User: How can a binder meet a site that mixes exposed hydrocarbon with charged side chains? The target is a MarR family DNA-binding transcriptional regulator from Pseudonocardiaceae.

Target sequence: MEDVTRLAEHLDAPDDGHDLLGGLDLDRHALPYLLRRAHSRAEALFVDLMCVDDLTPRQITLLTVSAQHPDATMSELAEAAAIDLNTASALIRKLLDNDLLERRRSPTDGRAWLISVTEAGADVLRQVLPHNRELRDAILAPLPPEYRPLFVKCLRMMLDIEPPTR

Starting 79-residue minibinder: MTEEEFDREMAEIRAAMLRLIRESPPEQQPALREIAKRLLDDFEEEALAQSDELDVEDVRLLRGLYMNKFGRAVRALRR

In silico complex, binder last:
């Protein structure tokens, strides 16, 4: 109780400059706000840096996710790419029309379509690889080099993509 | 990317290819084993040629491309 009160007093200390209205600092808000701002920065960099064969960033994401999830349905790809199904369906159809994706009927459910990357789509994704490195480096550039792999690892752990080994 | 992370990715693609081979008709398994060996060698060579540049997600993308190629070979033999 007393320790919390003392901490609040130290955090509320006024300072010159931007803090004229009593110390409201939106950049120090809860972790979800920081994550939204980091995401917005990463998206801006993506738009600036990704320029492969007239594909939009969402189309590149869907192509990448399809390579990582062979023979997925359209809804599974939309979920994996974190894109709403209606938007993903339209983008996937364009990728199918351009022969970067292909589809076939499921052997276990003849009404379901399975989607996979074509050889042309694979060639595009190999062109994407250097842009992925450039984008990753740009996103991480404000961090000291020794923090960069740790930051990525922490994100993967928070998303339960790579559980901690120790 | 660490050597341990890369070894894990190699083990995962090898296990996934072996699973597809074991699910295939026995008469097709010797041919599929030869195709898998070639694809695994190619995957390893391509990933190692860029080992200082690729992170684990890049290697997993490349793994997906080789698994897709193997899946197509499996389907082609059944036609």
């Amino acid at each position: 109780m007393e320790d919390v009160t003392r901490l609040a007093e130290h955090l509320d200390a006024p300072d010159d400059g931007h803090d004229l209205l009593g110390g409201l600092d939106l950049d120090r808000h809860a972790l979800p706000y920081l994550l939204r701002r980091a995401h917005s920065r990463a998206e801006a960099l993506f738009v600036d840096l990704m320029c492969v064969d007239d594909l939009t960033p969402r189309q590149i994401t869907l192509l990448t996710v399809s390579a990582q999830h062979p023979d997925a349905t359209m809804s599974e790809l939309a979920e994996a790419a974190a894109i709403d199904l209606n938007t993903a369906s339209a983008l996937i159809r364009k990728l199918l029309d351009n022969d970067l994706l292909e589809r076939r009927r499921s052997p276990t459910d003849g009404r379901a379509w399975l989607i996979s990357v074509t050889e042309a789509g694979a060639d595009v994704l190999r062109q994407v690889l250097p842009h992925n490195r450039e984008l990753r480096d740009a996103i991480l550039a404000p961090l000291p080099p020794e923090y960069r792999p740790l930051f990525v690892k922490c994100l993967r752990m928070m998303l339960d993509i790579e559980p901690p080994t120790r | 990317m660490t050597e341990e992370e890369f070894d894990r990715e190699m083990a995962e693609i090898r296990a996934a290819m072996l699973r597809l081979i074991r699910e295939s008709p026995p008469e097709q398994q010797p041919a599929l084993r030869e195709i898998a060996k070639r694809l695994l060698d190619d995957f390893e060579e391509e990933a190692l040629a860029q080992s200082d540049e690729l992170d684990v997600e890049d290697v997993r993308l490349l793994r997906g491309l080789y698994m897709n190629k193997f899946g197509r070979a499996v389907r082609a033999l059944r036609r």

Advisor: It has to cover leucines and alanines while accommodating nearby arginines and carboxylates, which are costly to strip of water. This binder mainly presents its third helix and the preceding loop. All structures and binding effects here are computed and would need experimental confirmation.

User: Rate threonine in place of binder Asn68: helps, hurts, or neutral?

Advisor: It helps, by prediction. Asn68, in the third helix, hydrogen-bonds to the backbone of target Val117; threonine only grazes target Pro70, Ser116 and Val117. Elsewhere, binder Glu57 gains a hydrogen bond to target Gln68, and binder Leu62 meets target Leu129, so the helix may settle better. This becomes the working design.

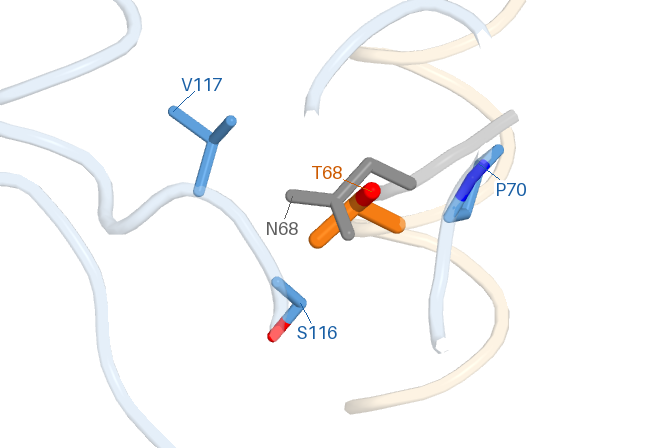
Threonine (orange) in place of binder Asn68 (gray), with target Pro70, Ser116 and Val117 (blue). Throughout, dashed lines are the polar contacts of just the one model drawn; only those that persist from model to model count as bonds in the text.

User: Does glutamate in place of binder Leu65 sacrifice binding strength?

Advisor: Yes, predicted strength drops sharply. This third-helix leucine rests against target Ala67, Val117 and Ala122, whereas the variant cannot be placed reliably. Burying a charge in that nonpolar patch is probably too costly.

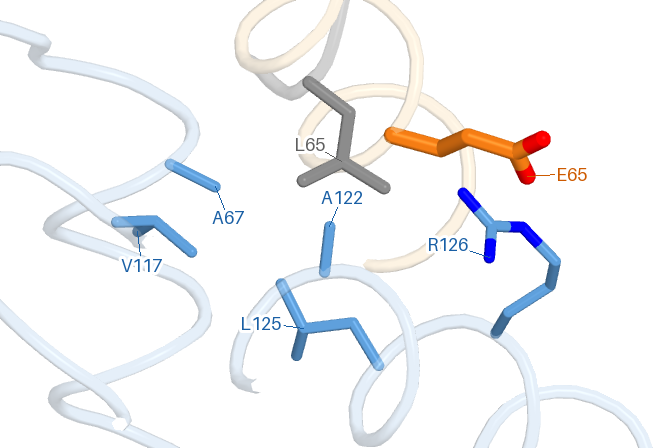
Glutamate in place of binder Leu65, with target Ala67, Val117 and Ala122.

User: With lysine in place of its Arg75, does the binder hold on any differently?

Advisor: Yes, it loses much of its predicted hold. The third-helix arginine lies against target Arg104 despite their like charges. Lysine instead forms a salt bridge with target Glu102, while binder Arg72 loses its bonds to target Glu102 and Val117. The new pairing may displace a better one.

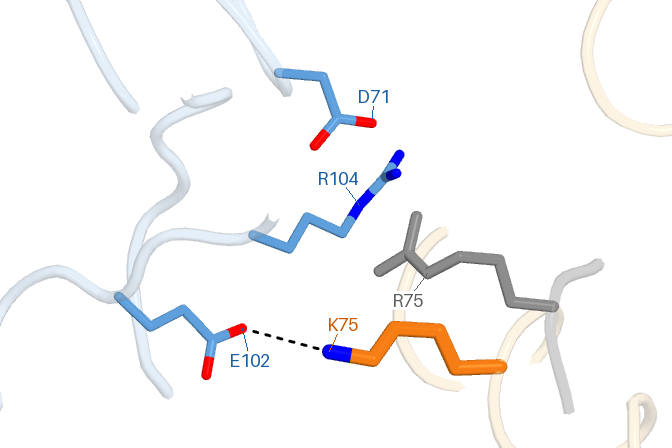
Lysine in place of binder Arg75, with target Glu102 and Arg104.

User: Would aspartate in place of binder Glu53, with methionine in place of Asp58, be a gain or a loss?

Advisor: A large predicted loss. The shorter loop residue gives up a salt bridge to target Arg133. Methionine, in the third helix, still touches target Leu129 but lacks aspartate's hydrogen bond to target Asn132. Either change could be responsible.

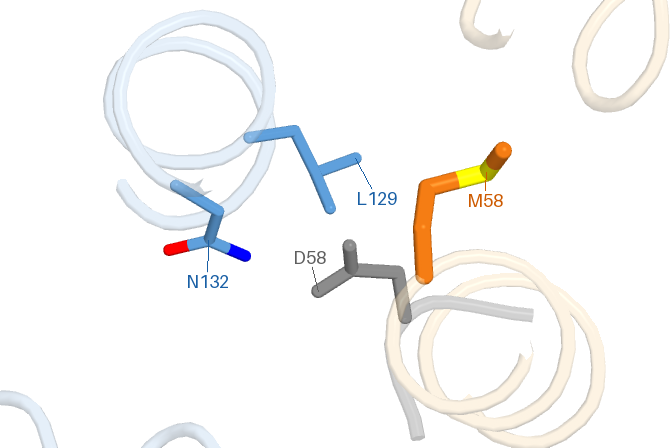
Methionine in place of binder Asp58, with target Leu129 and Asn132.

User: Rate leucine in place of binder Thr68: helps, hurts, or neutral?

Advisor: It hurts predicted binding badly. Leucine presses on target Val117, which threonine only brushes, but hydrogen bonds vanish between binder Arg72 and that valine's backbone, and between binder Glu57 and target Gln68. Its bulk may unseat the helix.

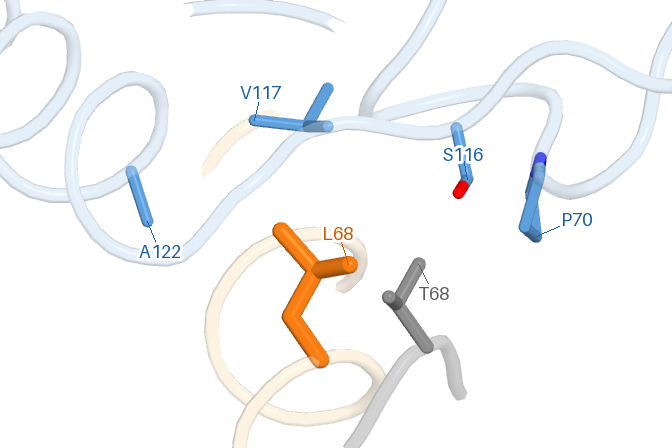
Leucine in place of binder Thr68, with target Pro70, Val117 and Ala122.

User: Does threonine in place of both binder Gly64 and Arg72 sacrifice strength?

Advisor: Yes, the computed loss is large, and no dependable bound arrangement emerges. In the working design's third helix, Gly64 skims target Ala67 and Pro70, while Arg72 bonds to target Glu102, Glu119 and the Val117 backbone. Crowding at 64 or lost charge pairing at 72 could explain it.

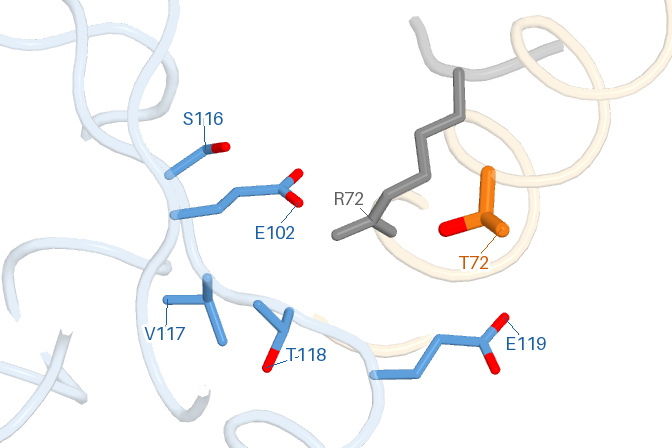
Threonine in place of binder Arg72, with target Glu102, Val117 and Glu119.

User: With isoleucine in place of binder Leu54 and valine in place of Leu61, is the hold any different?

Advisor: Yes, it is predicted to hold on better. Loop position 54 loses a faint touch on target Leu129. In the third helix, Leu61 contacts target Thr64 and Leu125, whereas valine meets target Gln68, Leu125 and Leu129. Binder Asp58 also settles against target Asn132. The smaller side chain may fit better, though neither change is isolated. Both enter the working design.

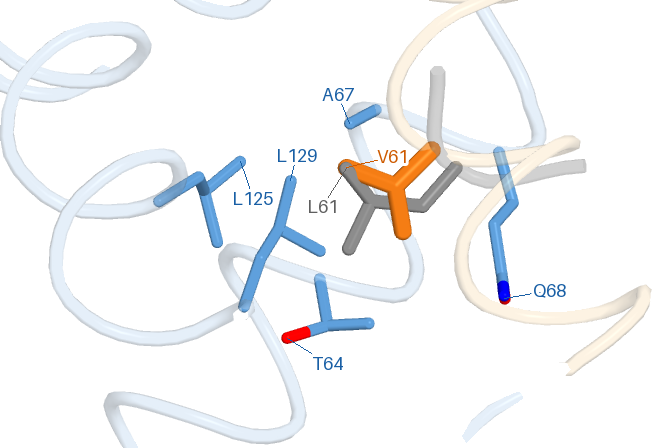
Valine in place of binder Leu61, with target Thr64, Gln68, Leu125 and Leu129.

User: Would tyrosine in place of binder Asp55, with glutamate in place of Arg75, be a gain or a loss?

Advisor: A heavy loss, as modelled. In the loop, tyrosine trades a salt bridge with target Arg136 for simple packing. Glutamate turns the like-charge contact with target Arg104 into a salt bridge, yet binder Glu57 loses its hydrogen bond to target Gln68. The new charge pair apparently cannot compensate.

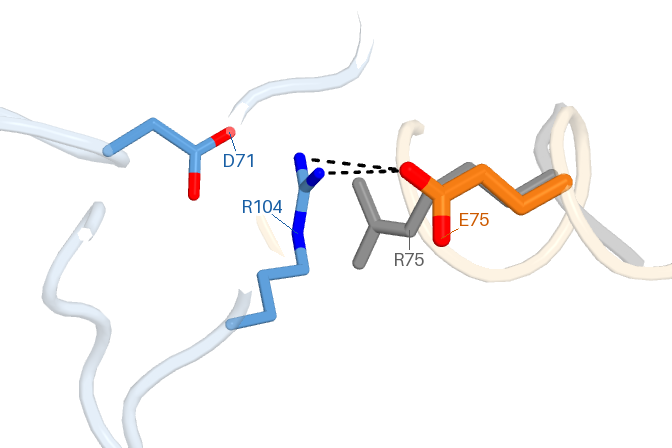
Glutamate in place of binder Arg75, with target Asp71 and Arg104.

User: Rate histidine in place of binder Tyr66, with isoleucine in place of Met67: helps, hurts, or neutral?

Advisor: This third-helix pair helps predicted binding. Histidine, like tyrosine, hardly reaches target Arg126. Isoleucine nestles against target Pro70, which methionine only grazes. That nonpolar contact is a plausible reason, but the credit cannot be divided. The working design takes both.

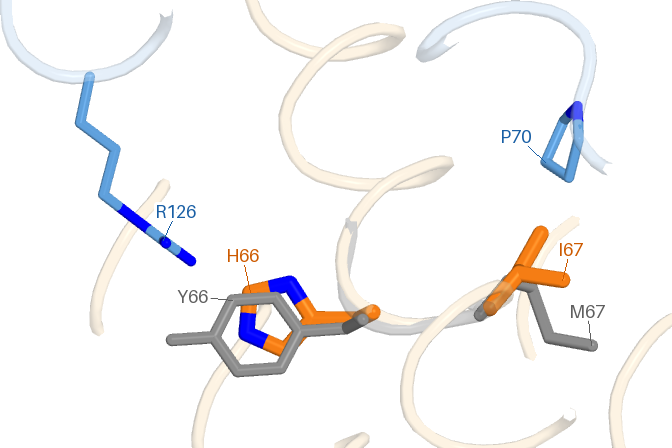
Histidine and isoleucine in place of binder Tyr66 and Met67, with target Pro70 and Arg126.

User: Does valine in place of binder Leu65, with leucine in place of Arg72, sacrifice strength?

Advisor: Yes, a great deal of predicted strength. The binder shifts, and position 65 leaves target Ala67, Val117 and Ala122 for Leu125 and Arg126. Leucine at 72 touches target Glu119 but cannot reproduce arginine's salt bridges or hydrogen bond. Both original residues may help position the helix.

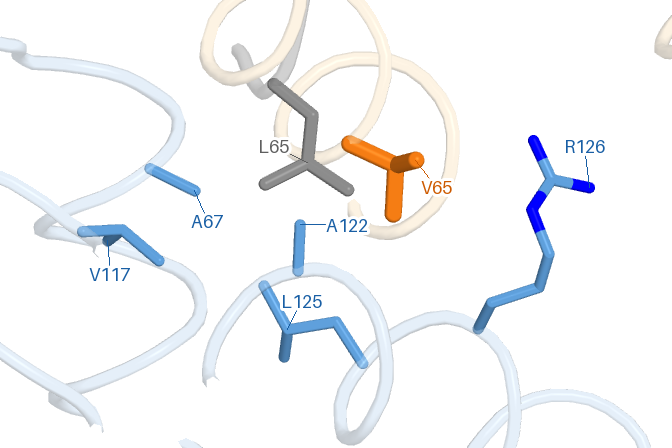
Valine in place of binder Leu65, with target Ala67, Val117, Ala122, Leu125 and Arg126.

User: With glutamine in place of binder Glu53 and asparagine in place of Arg60, does the hold differ?

Advisor: Yes, the modelled hold is far weaker. Position 53 loses its backbone hydrogen bond to target Arg136 and merely skims target Pro130 and Arg133. Third-helix position 60 remains marginal. Binder Glu57 loses its hydrogen bonds to target Gln68, which binder Met1 now engages, suggesting an unfavorable rearrangement.

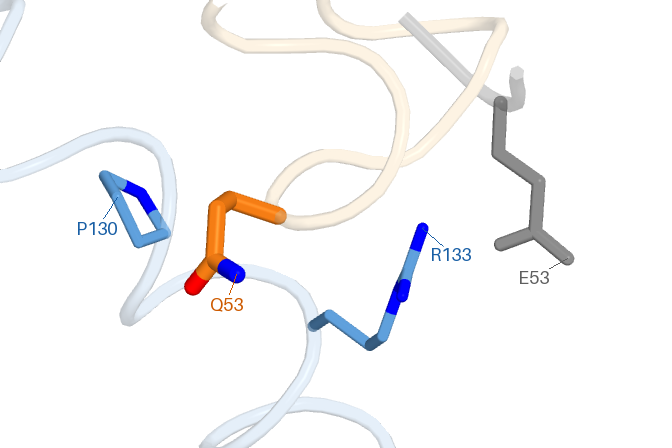
Glutamine in place of binder Glu53, with target Pro130 and Arg133 and the old binder laid onto the new pose.

User: Would methionine in place of binder Glu46, with asparagine in place of Asp58, be a gain or a loss?

Advisor: A large computed loss. Glu46, in the second helix, pairs with target Arg126; methionine finds no lasting partner. Asparagine retains contact with target Leu129 and Asn132, but binder Asp55 loses its salt bridge to target Arg136. Removing negative charge probably suits this arginine-rich surface poorly.

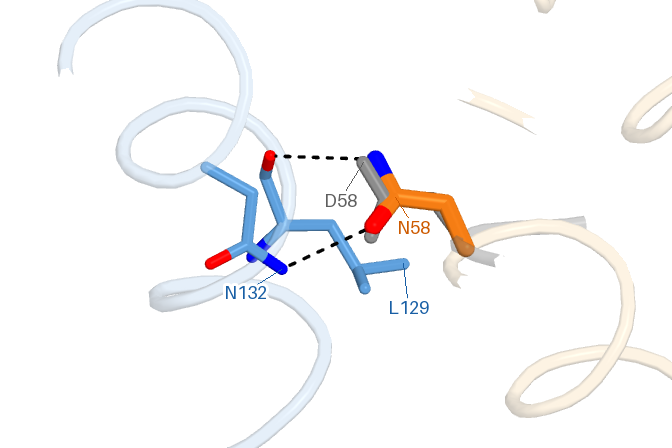
Asparagine in place of binder Asp58, with target Leu129 and Asn132.

User: Rate arginine in place of binder Pro26, with aspartate in place of Gln28: helps, hurts, or neutral?

Advisor: About neutral, by prediction. Neither second-helix position makes sustained contact with the target before or after. The working design stays as it is.

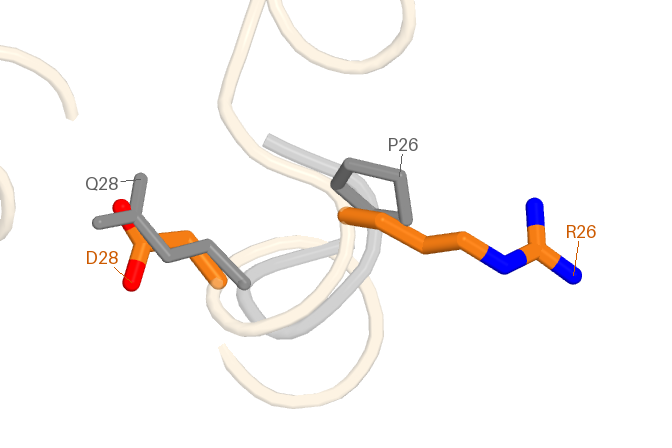
Arginine and aspartate in place of binder Pro26 and Gln28.

User: Does glutamate in place of binder Leu65, with aspartate in place of His66, sacrifice strength?

Advisor: Yes, expected strength falls steeply, and the binder's placement becomes uncertain. His66 only brushes target Arg126, but Leu65 covers the nonpolar patch. Glutamate alone is very damaging in the earlier variant, so it may suffice to explain this.

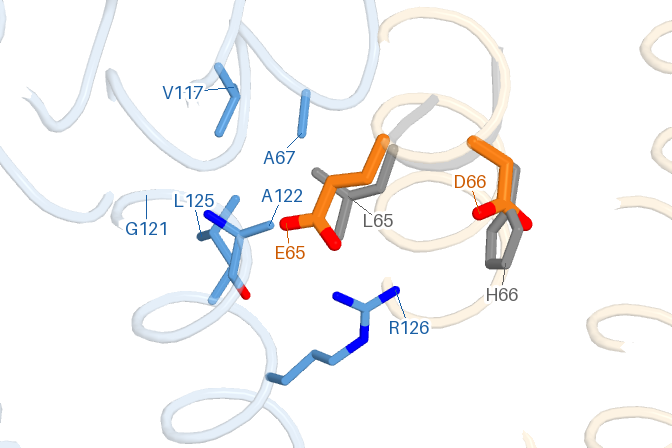
Glutamate and aspartate in place of binder Leu65 and His66, laid onto the earlier pose, with target Ala67, Val117, Ala122 and Arg126.

User: With leucine in place of binder Glu46 and valine in place of Leu62, is the hold any different?

Advisor: Yes, it is predicted to loosen greatly. Leucine forfeits the salt bridge to target Arg126, and the shorter valine, in the third helix, scarcely reaches target Leu129, where Leu62 rests. Lost charge pairing and lost packing may both contribute.

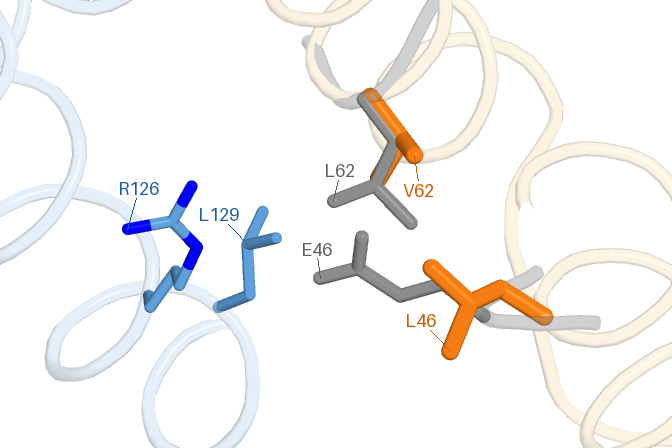
Leucine and valine in place of binder Glu46 and Leu62, with target Arg126 and Leu129.

User: Would lysine in place of binder Arg72, with glycine in place of Arg75, be a gain or a loss?

Advisor: A predicted loss. Lysine keeps the salt bridge to target Glu102 but not the bonds to target Glu119 and Val117, while glycine abandons target Arg104. Retaining positive charge at 72 may be why this costs less than the other variants there.

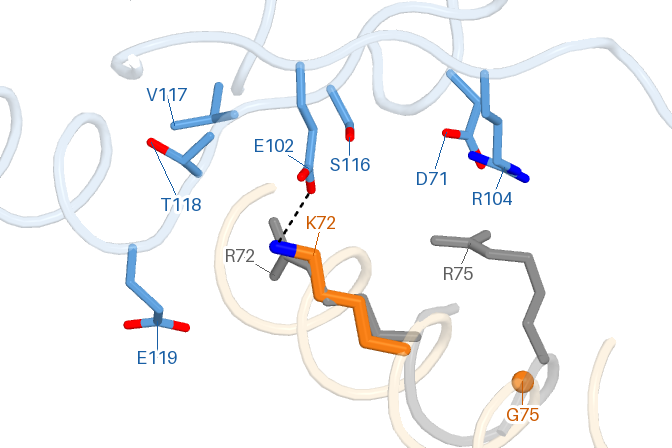
Lysine and glycine in place of binder Arg72 and Arg75, with target Glu102, Arg104, Val117 and Glu119.

User: Which design comes out best?

Advisor: The one carrying Ile54, Val61, His66, Ile67 and Thr68. It is predicted to bind far better than the start, with a confidently modelled interface.

Its sequence: MTEEEFDREMAEIRAAMLRLIRESPPEQQPALREIAKRLLDDFEEEALAQSDEIDVEDVRVLRGLHITKFGRAVRALRR

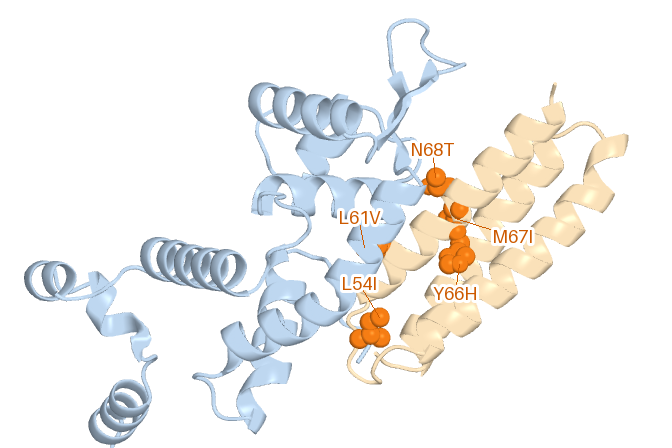
The final complex, with the target pale blue, the binder pale orange and side chains that differ from the start as orange spheres.

User: What does this target want from a binder?

Advisor: The predictions favor a nonpolar core on the binder's third helix: Leu65 on target Ala67, Val117 and Ala122, Val61 on target Leu125, Leu62 on target Leu129, and Ile67 on target Pro70, with compact threonine at 68.

Around it, they favor binder carboxylates at 46 and 55 for target Arg126 and Arg136, and at 57 and 58 for target Gln68 and Asn132. Arginine is preferred at binder 72, reaching target Glu102 and Glu119, and at 75, beside target Arg104. Many of these preferences rest on paired changes or contacts alone.

They argue against charge at binder 65, leucine at 68, stripping the interface's acidic residues, and adding a salt bridge at the expense of existing bonds.